# Substitutions in a minibinder against a Bacillaceae STAS domain-containing protein

The target was a STAS domain-containing protein from Bacillaceae.

Target sequence: MFVGGSFTPIDVQNFVKDYQKIVASVDVSSYQLIIDCTKMDLLTQDMVPSLENFYRMYKESGFEKVIFTIKENAILKMQLSRLARNTGLTNTEVVNV

Starting binder sequence: NPSPAAAAGDYLAMFLYMIAEQARRRLEREGRRVRRAYPSVEARRDRDGRRPPLELRATIEVE

Backbone model:
Amino acid sequence: MFVGGSFTPIDVQNFVKDYQKIVASVDVSSYQLIIDCTKMDLLTQDMVPSLENFYRMYKESGFEKVIFTIKENAILKMQLSRLARNTGLTNTEVVNV
Amino acid sequence: NPSPAAAAGDYLAMFLYMIAEQARRRLEREGRRVRRAYPSVEARRDRDGRRPPLELRATIEVE
């Protein structure tokens, strides 16, 4: 629950429902997951647990690839790539857009 | 019993939320006011019609 933050609980519920509906309707092994991180400046320590949990779930998920799109930012690219490597994930990509 | 791919949805929502919060704080430091932020997902086909992307983003509306 994201009380007091930028997202409303209803918007979060709708996102999760939409995401789960799409995932249930497709063969995820033929899908790339693109996460738009272009508004992100850096990976802070409080973000790490959530991203690690996603990486662990993603390893078992069967998606063909996960792509993080960032603005030109060598430090952020290194942070995201290092965390993926440290969780044993090999099919991620961080790309400048 | 959701698949691992479906179960990741909550973690993705949390990650997108944290991106939005970082961006909101930055915009407010720059004198901008965020009116609304929300996560979204879109299923698209890539240009080649192969490996269609599932795109996740945090949308931020600024006044």

All structures and changes in binding reported here were computed predictions, not measurements.

## 1. V41I

The V41I mutant seemed, in the prediction, to bind about as strongly as the starting design, which remained the incumbent. On the binder's first strand, V41 had rested against target F15, D18, Y19 and I22. Isoleucine kept all but I22, which also lost its contact with binder A43. The extra methyl group apparently rearranged this largely hydrophobic patch without improving it.

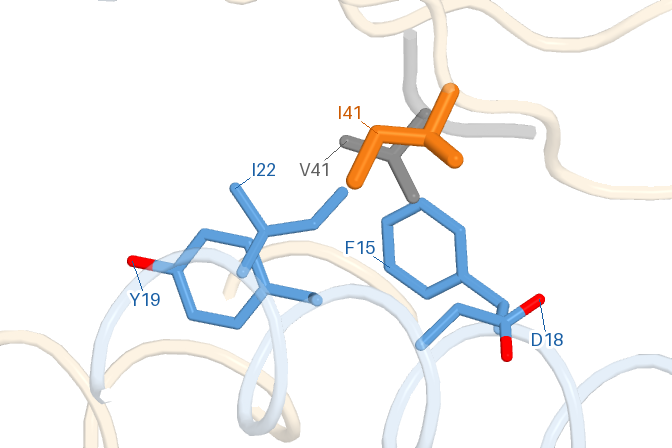
V41I beside target F15, D18, Y19 and I22, with the old side chain in gray, the new one in orange and target residues in blue. In every panel, a dashed line is a polar contact in that particular model; the description keeps to bonds found in a majority of the models.

## 2. A8M

A8M, in the binder's helix, was predicted to be roughly on par with the incumbent and was not retained. Alanine had touched only target F54, whereas methionine also reached M57, Y58, S61 and F63. Elsewhere, binder P52 lost its backbone hydrogen bond to target Q32, and binder M14 parted from target S50. These losses may have offset the added packing.

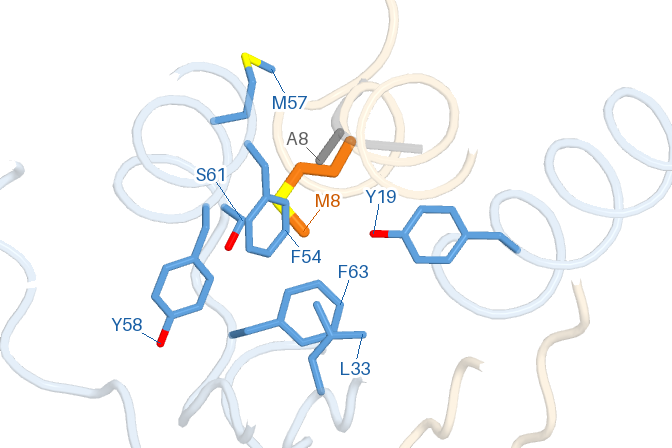
A8M among target residues including F54, M57, Y58, S61 and F63.

## 3. R57D

The R57D mutant probably bound about equally well, as modelled, so the incumbent stood. On the binder's second strand, R57 had formed a salt bridge with target D36. Aspartate placed a like charge beside D36 but paired with target K39 instead. Having both charges nearby on the target may explain why the reversal was tolerated.

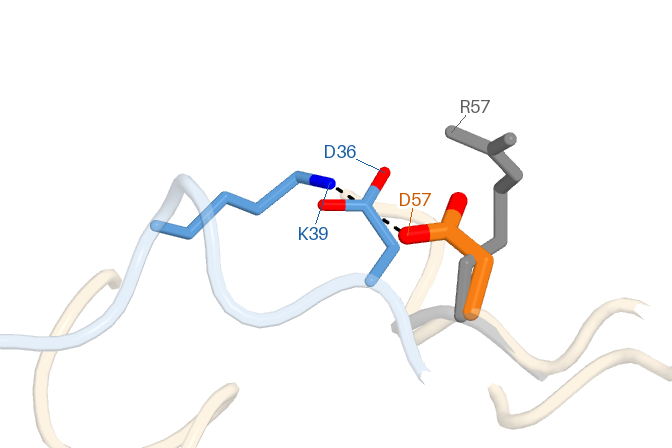
R57D with target D36 and K39.

## 4. D10P

The prediction suggested that the D10P mutant bound more strongly than the incumbent, which it replaced. Early in the binder's helix, D10 had only grazed target V16, while proline packed against it. Binder L12 also gained target L33 and Y58, although other helix contacts lapsed, including binder A8 with target F54. A nonpolar ring plausibly suited the valine better than a carboxylate, which is costly to remove from water.

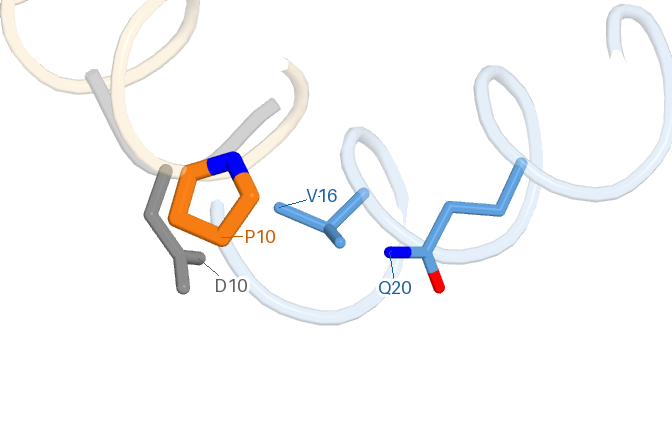
D10P with target V16 and Q20.

## 5. L56E

L56E gave what was predicted to be a far poorer binder than the incumbent and was rejected. On the second strand, L56 had lain against target F15, L33 and I35, with its backbone hydrogen-bonded to target I34 and D36. The mutant could not be placed reliably on the target, so its contacts were unknown. The likely cause was the cost of burying a charge in a hydrophobic site where binder and target strands paired.

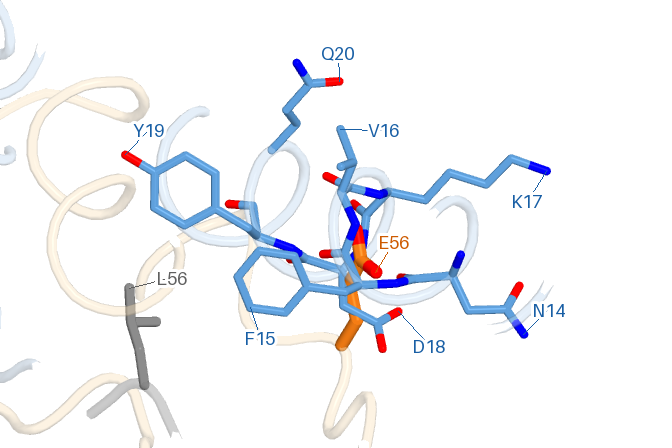
L56E superimposed on the incumbent's pose, with target residues N14 through Q20.

## 6. A23K

Modelled binding of the A23K mutant was probably about equal to the incumbent's, and alanine was kept. In the binder's helix, A23 had scarcely reached target K39. Lysine packed against it, but binder L12 lost target L33 and Y58. Contact between two flexible, positively charged side chains presumably offered little net benefit.

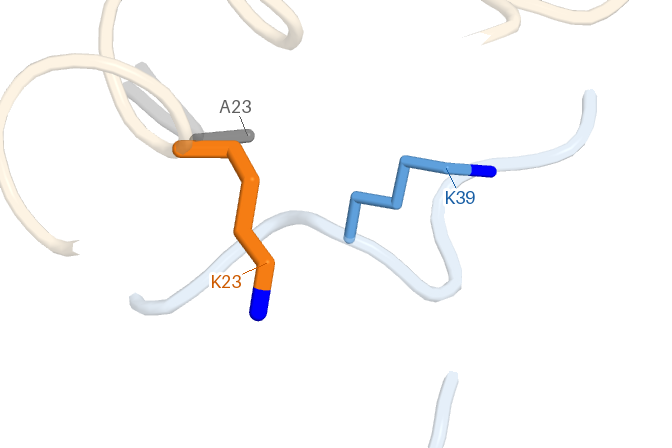
A23K with target K39.

## 7. A58R

The A58R mutant appeared in the model to bind less strongly than the incumbent and was dropped. On the second strand, A58 had made a backbone hydrogen bond to target K39. Arginine exchanged this for packing against target F7 and K39, a salt bridge with D36 and a hydrogen bond to the D36 backbone. The richer contacts did not explain the decline, though confining a long, charged side chain here may have been costly.

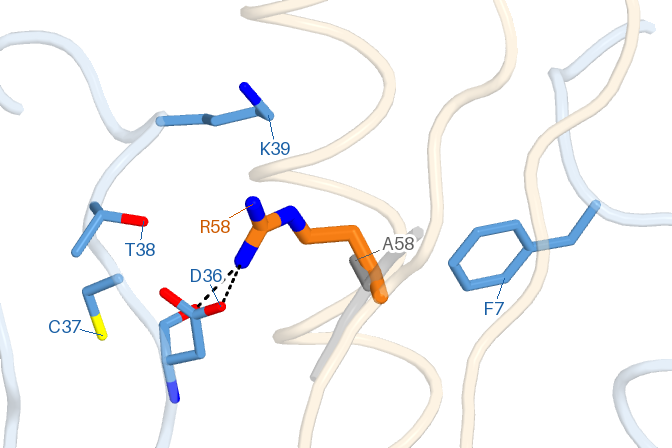
A58R with target F7, D36, C37, T38 and K39.

## 8. L16W

L16W was computed to be a likely poorer binder, leaving the incumbent in place. In the binder's helix, L16 had contacted target F7 and F15. Tryptophan kept both, reached target I35 and hydrogen-bonded to the D36 backbone. However, binder Y17 and E21 lost target G5, and E21 lost its hydrogen bond to the target S6 backbone. The bulky indole may have nudged this target loop away from the helix.

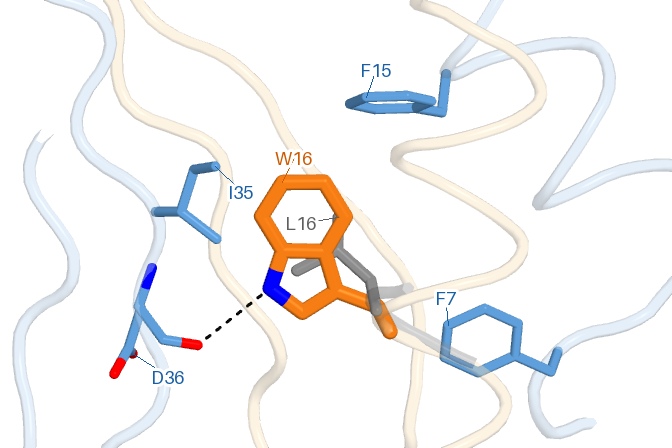
L16W with target F7, F15, I35 and D36.

## 9. Y11W

The Y11W mutant probably bound about as well as the incumbent, according to the prediction, and was not adopted. Tyrosine and tryptophan at this helix position both lay against target F54 and M57. Either aromatic ring apparently covered the patch adequately, and the larger one found no new partner.

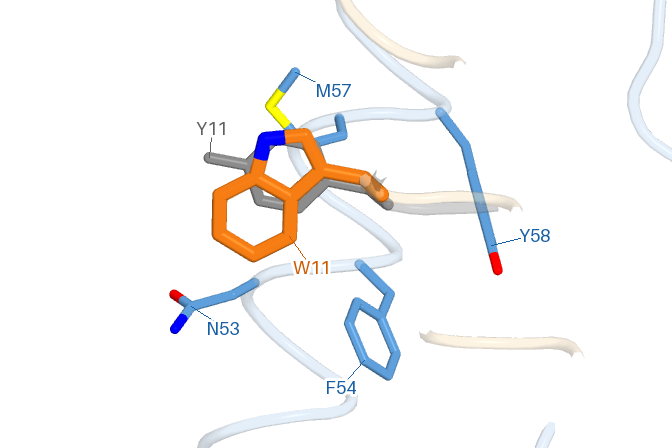
Y11W with target N53, F54, M57 and Y58.

## 10. L56V

It seemed from the prediction that the L56V mutant bound more strongly, and D10P/L56V became the incumbent. Valine gave up leucine's contact with target L33 but preserved the packing against F15 and I35 and the backbone hydrogen bonds to I34 and D36. Nearby, binder A58 gained target F7. Unlike glutamate, valine kept the site nonpolar, and its β-branched shape may have favored the strand conformation needed for pairing.

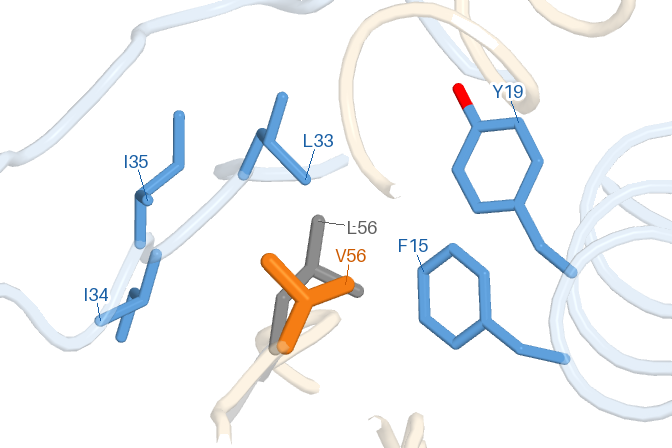
L56V with target F15, Y19, L33, I34 and I35.

## 11. A7S

A7S left predicted binding roughly level with the incumbent's and was not carried forward. Near the start of the binder's helix, alanine and serine alike only brushed target M57. Surrounding contacts shifted, with binder A8 gaining target M57 and Y58 and binder M14 losing target F54. The position was probably too peripheral for a hydroxyl group to matter.

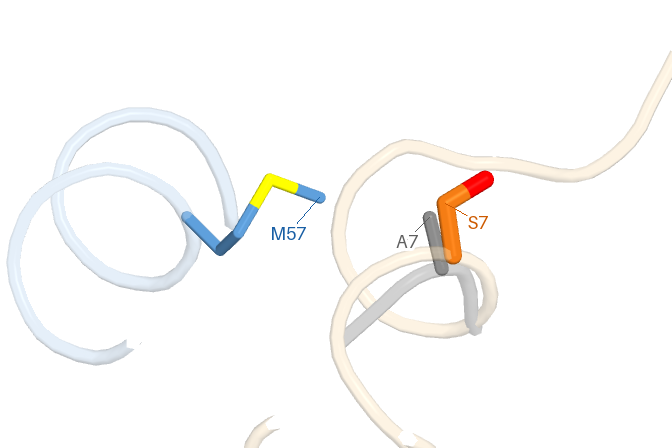
A7S with target M57.

## 12. A6S

The A6S mutant was expected to bind about equally well, and the incumbent was unchanged. In the binder's helix, A6 had packed against target Q20 and hydrogen-bonded to it through the backbone. Serine kept that bond and replaced the packing with a side-chain hydrogen bond. Competition from water may have left this exchange with little net value.

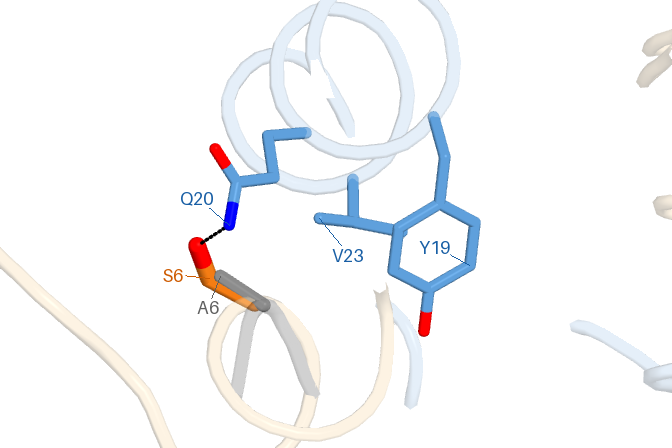
A6S with target Y19, Q20 and V23.

## 13. V41A

As computed, the V41A mutant seemed to bind about as strongly as the incumbent, so valine stayed. Alanine held on to target F15 and Y19 but no longer reached D18 or I22, while binder R24 gained a hydrogen bond to target S6. Together with V41I, this suggested that the position accepted nonpolar side chains of several sizes and that its contact with I22 was dispensable.

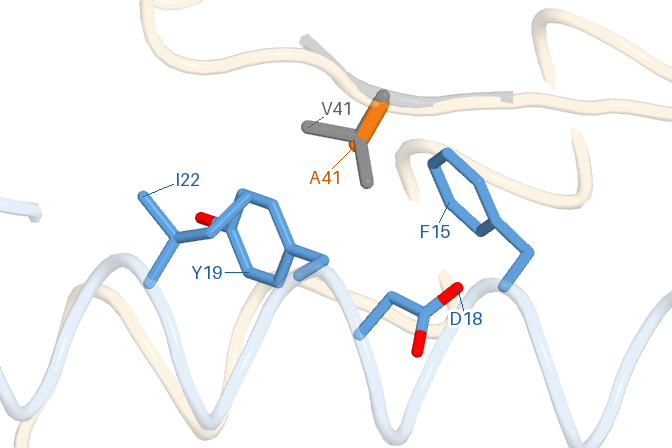
V41A with target F15, D18, Y19 and I22.

## 14. I19Y

I19Y yielded a likely poorer binder than the incumbent in the prediction and was discarded. In the binder's helix, I19 had sat against target C37, K39 and M40. Tyrosine retained these partners and added a hydrogen bond to the K39 backbone, with mixed gains and losses elsewhere. The contacts gave no clear explanation, but a long, flat ring may have fitted this target loop less well than isoleucine.

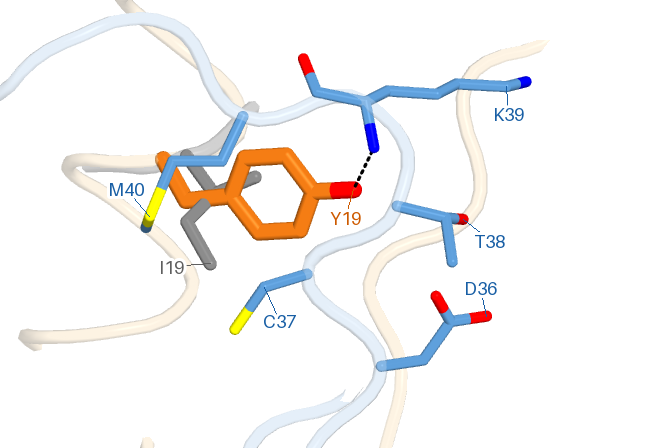
I19Y with target D36, C37, T38, K39 and M40.

## 15. P53V

The P53V mutant probably bound better, as modelled, making D10P/P53V/L56V the incumbent. Proline and valine both packed against target I34 from the binder's second strand. Farther away, binder A8 gained target M57 and Y58, but that shift had also accompanied A7S and I19Y, so the contacts did not account for the gain. Valine favors extended backbones, whereas proline tends to distort them, so the strand may have become more regular.

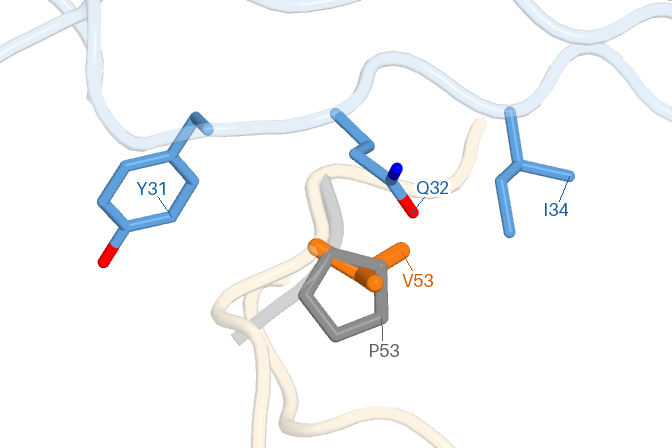
P53V with target Y31, Q32 and I34.

## 16. A37Y

The A37Y mutant appeared, by prediction, to bind about as strongly as the incumbent and was not kept. On the first strand, A37 had touched target S6 and F7. The mutant preserved that packing and added hydrogen bonds to both through its backbone, while binder A8 lost target M57 and Y58. The ring reached no new partner, which may explain the lack of benefit.

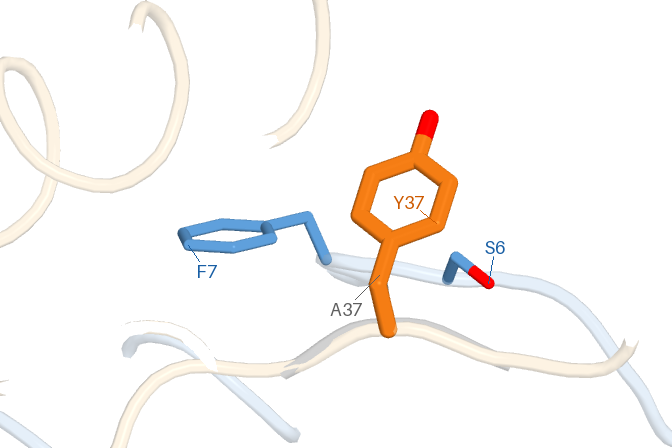
A37Y with target S6 and F7.

## Final design and target preferences

The best design was D10P/P53V/L56V, which was predicted to bind far better than the starting design.

Final binder sequence: NPSPAAAAGPYLAMFLYMIAEQARRRLEREGRRVRRAYPSVEARRDRDGRRPVLEVRATIEVE

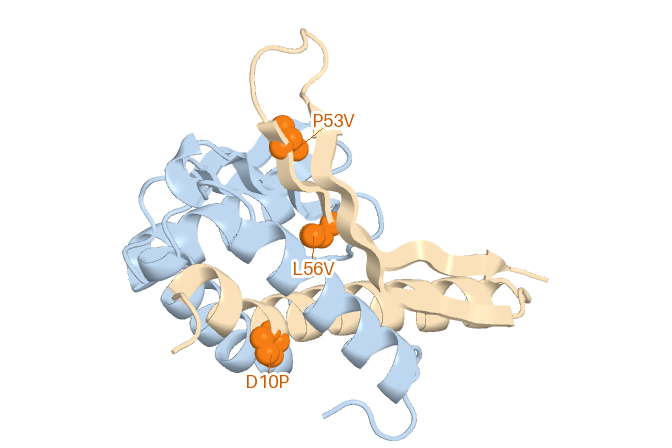
The final complex, with the target in pale blue, the binder in pale orange and the side chains that differ from the start as orange spheres.

The predictions favored a binder that laid a hydrophobic helix face on the target and paired a strand with target Q32, I34 and D36. On that strand, binder P52, L54 and V56 supplied the backbone hydrogen bonds. Valine was preferred to proline at position 53 and to leucine at position 56, consistent with a need for nonpolar, strand-forming residues.

On the helix, binder Y11, L12 and F15 together covered a hydrophobic surface that included target F15, Y19, I35, F54 and M57. Aliphatic side chains were favored at binder positions 16, facing target F7 and F15, and 19, facing target C37 and M40. Proline was preferred to aspartate at position 10, beside target V16. Binder E21, Q22, R24 and R26 added polar contacts around target S6 and D41, although these positions, like 12 and 15, were not varied.

Above all, the predictions argued against a buried negative charge at binder position 56. They also disfavored tryptophan at 16, tyrosine at 19 and arginine in place of the small alanine at 58, even though each formed new contacts. The substitutions tried at positions 6, 7, 8, 11, 23, 37, 41 and 57 made little difference. Overall, compact nonpolar residues suited to the local backbone were favored over added bulk or extra hydrogen bonds.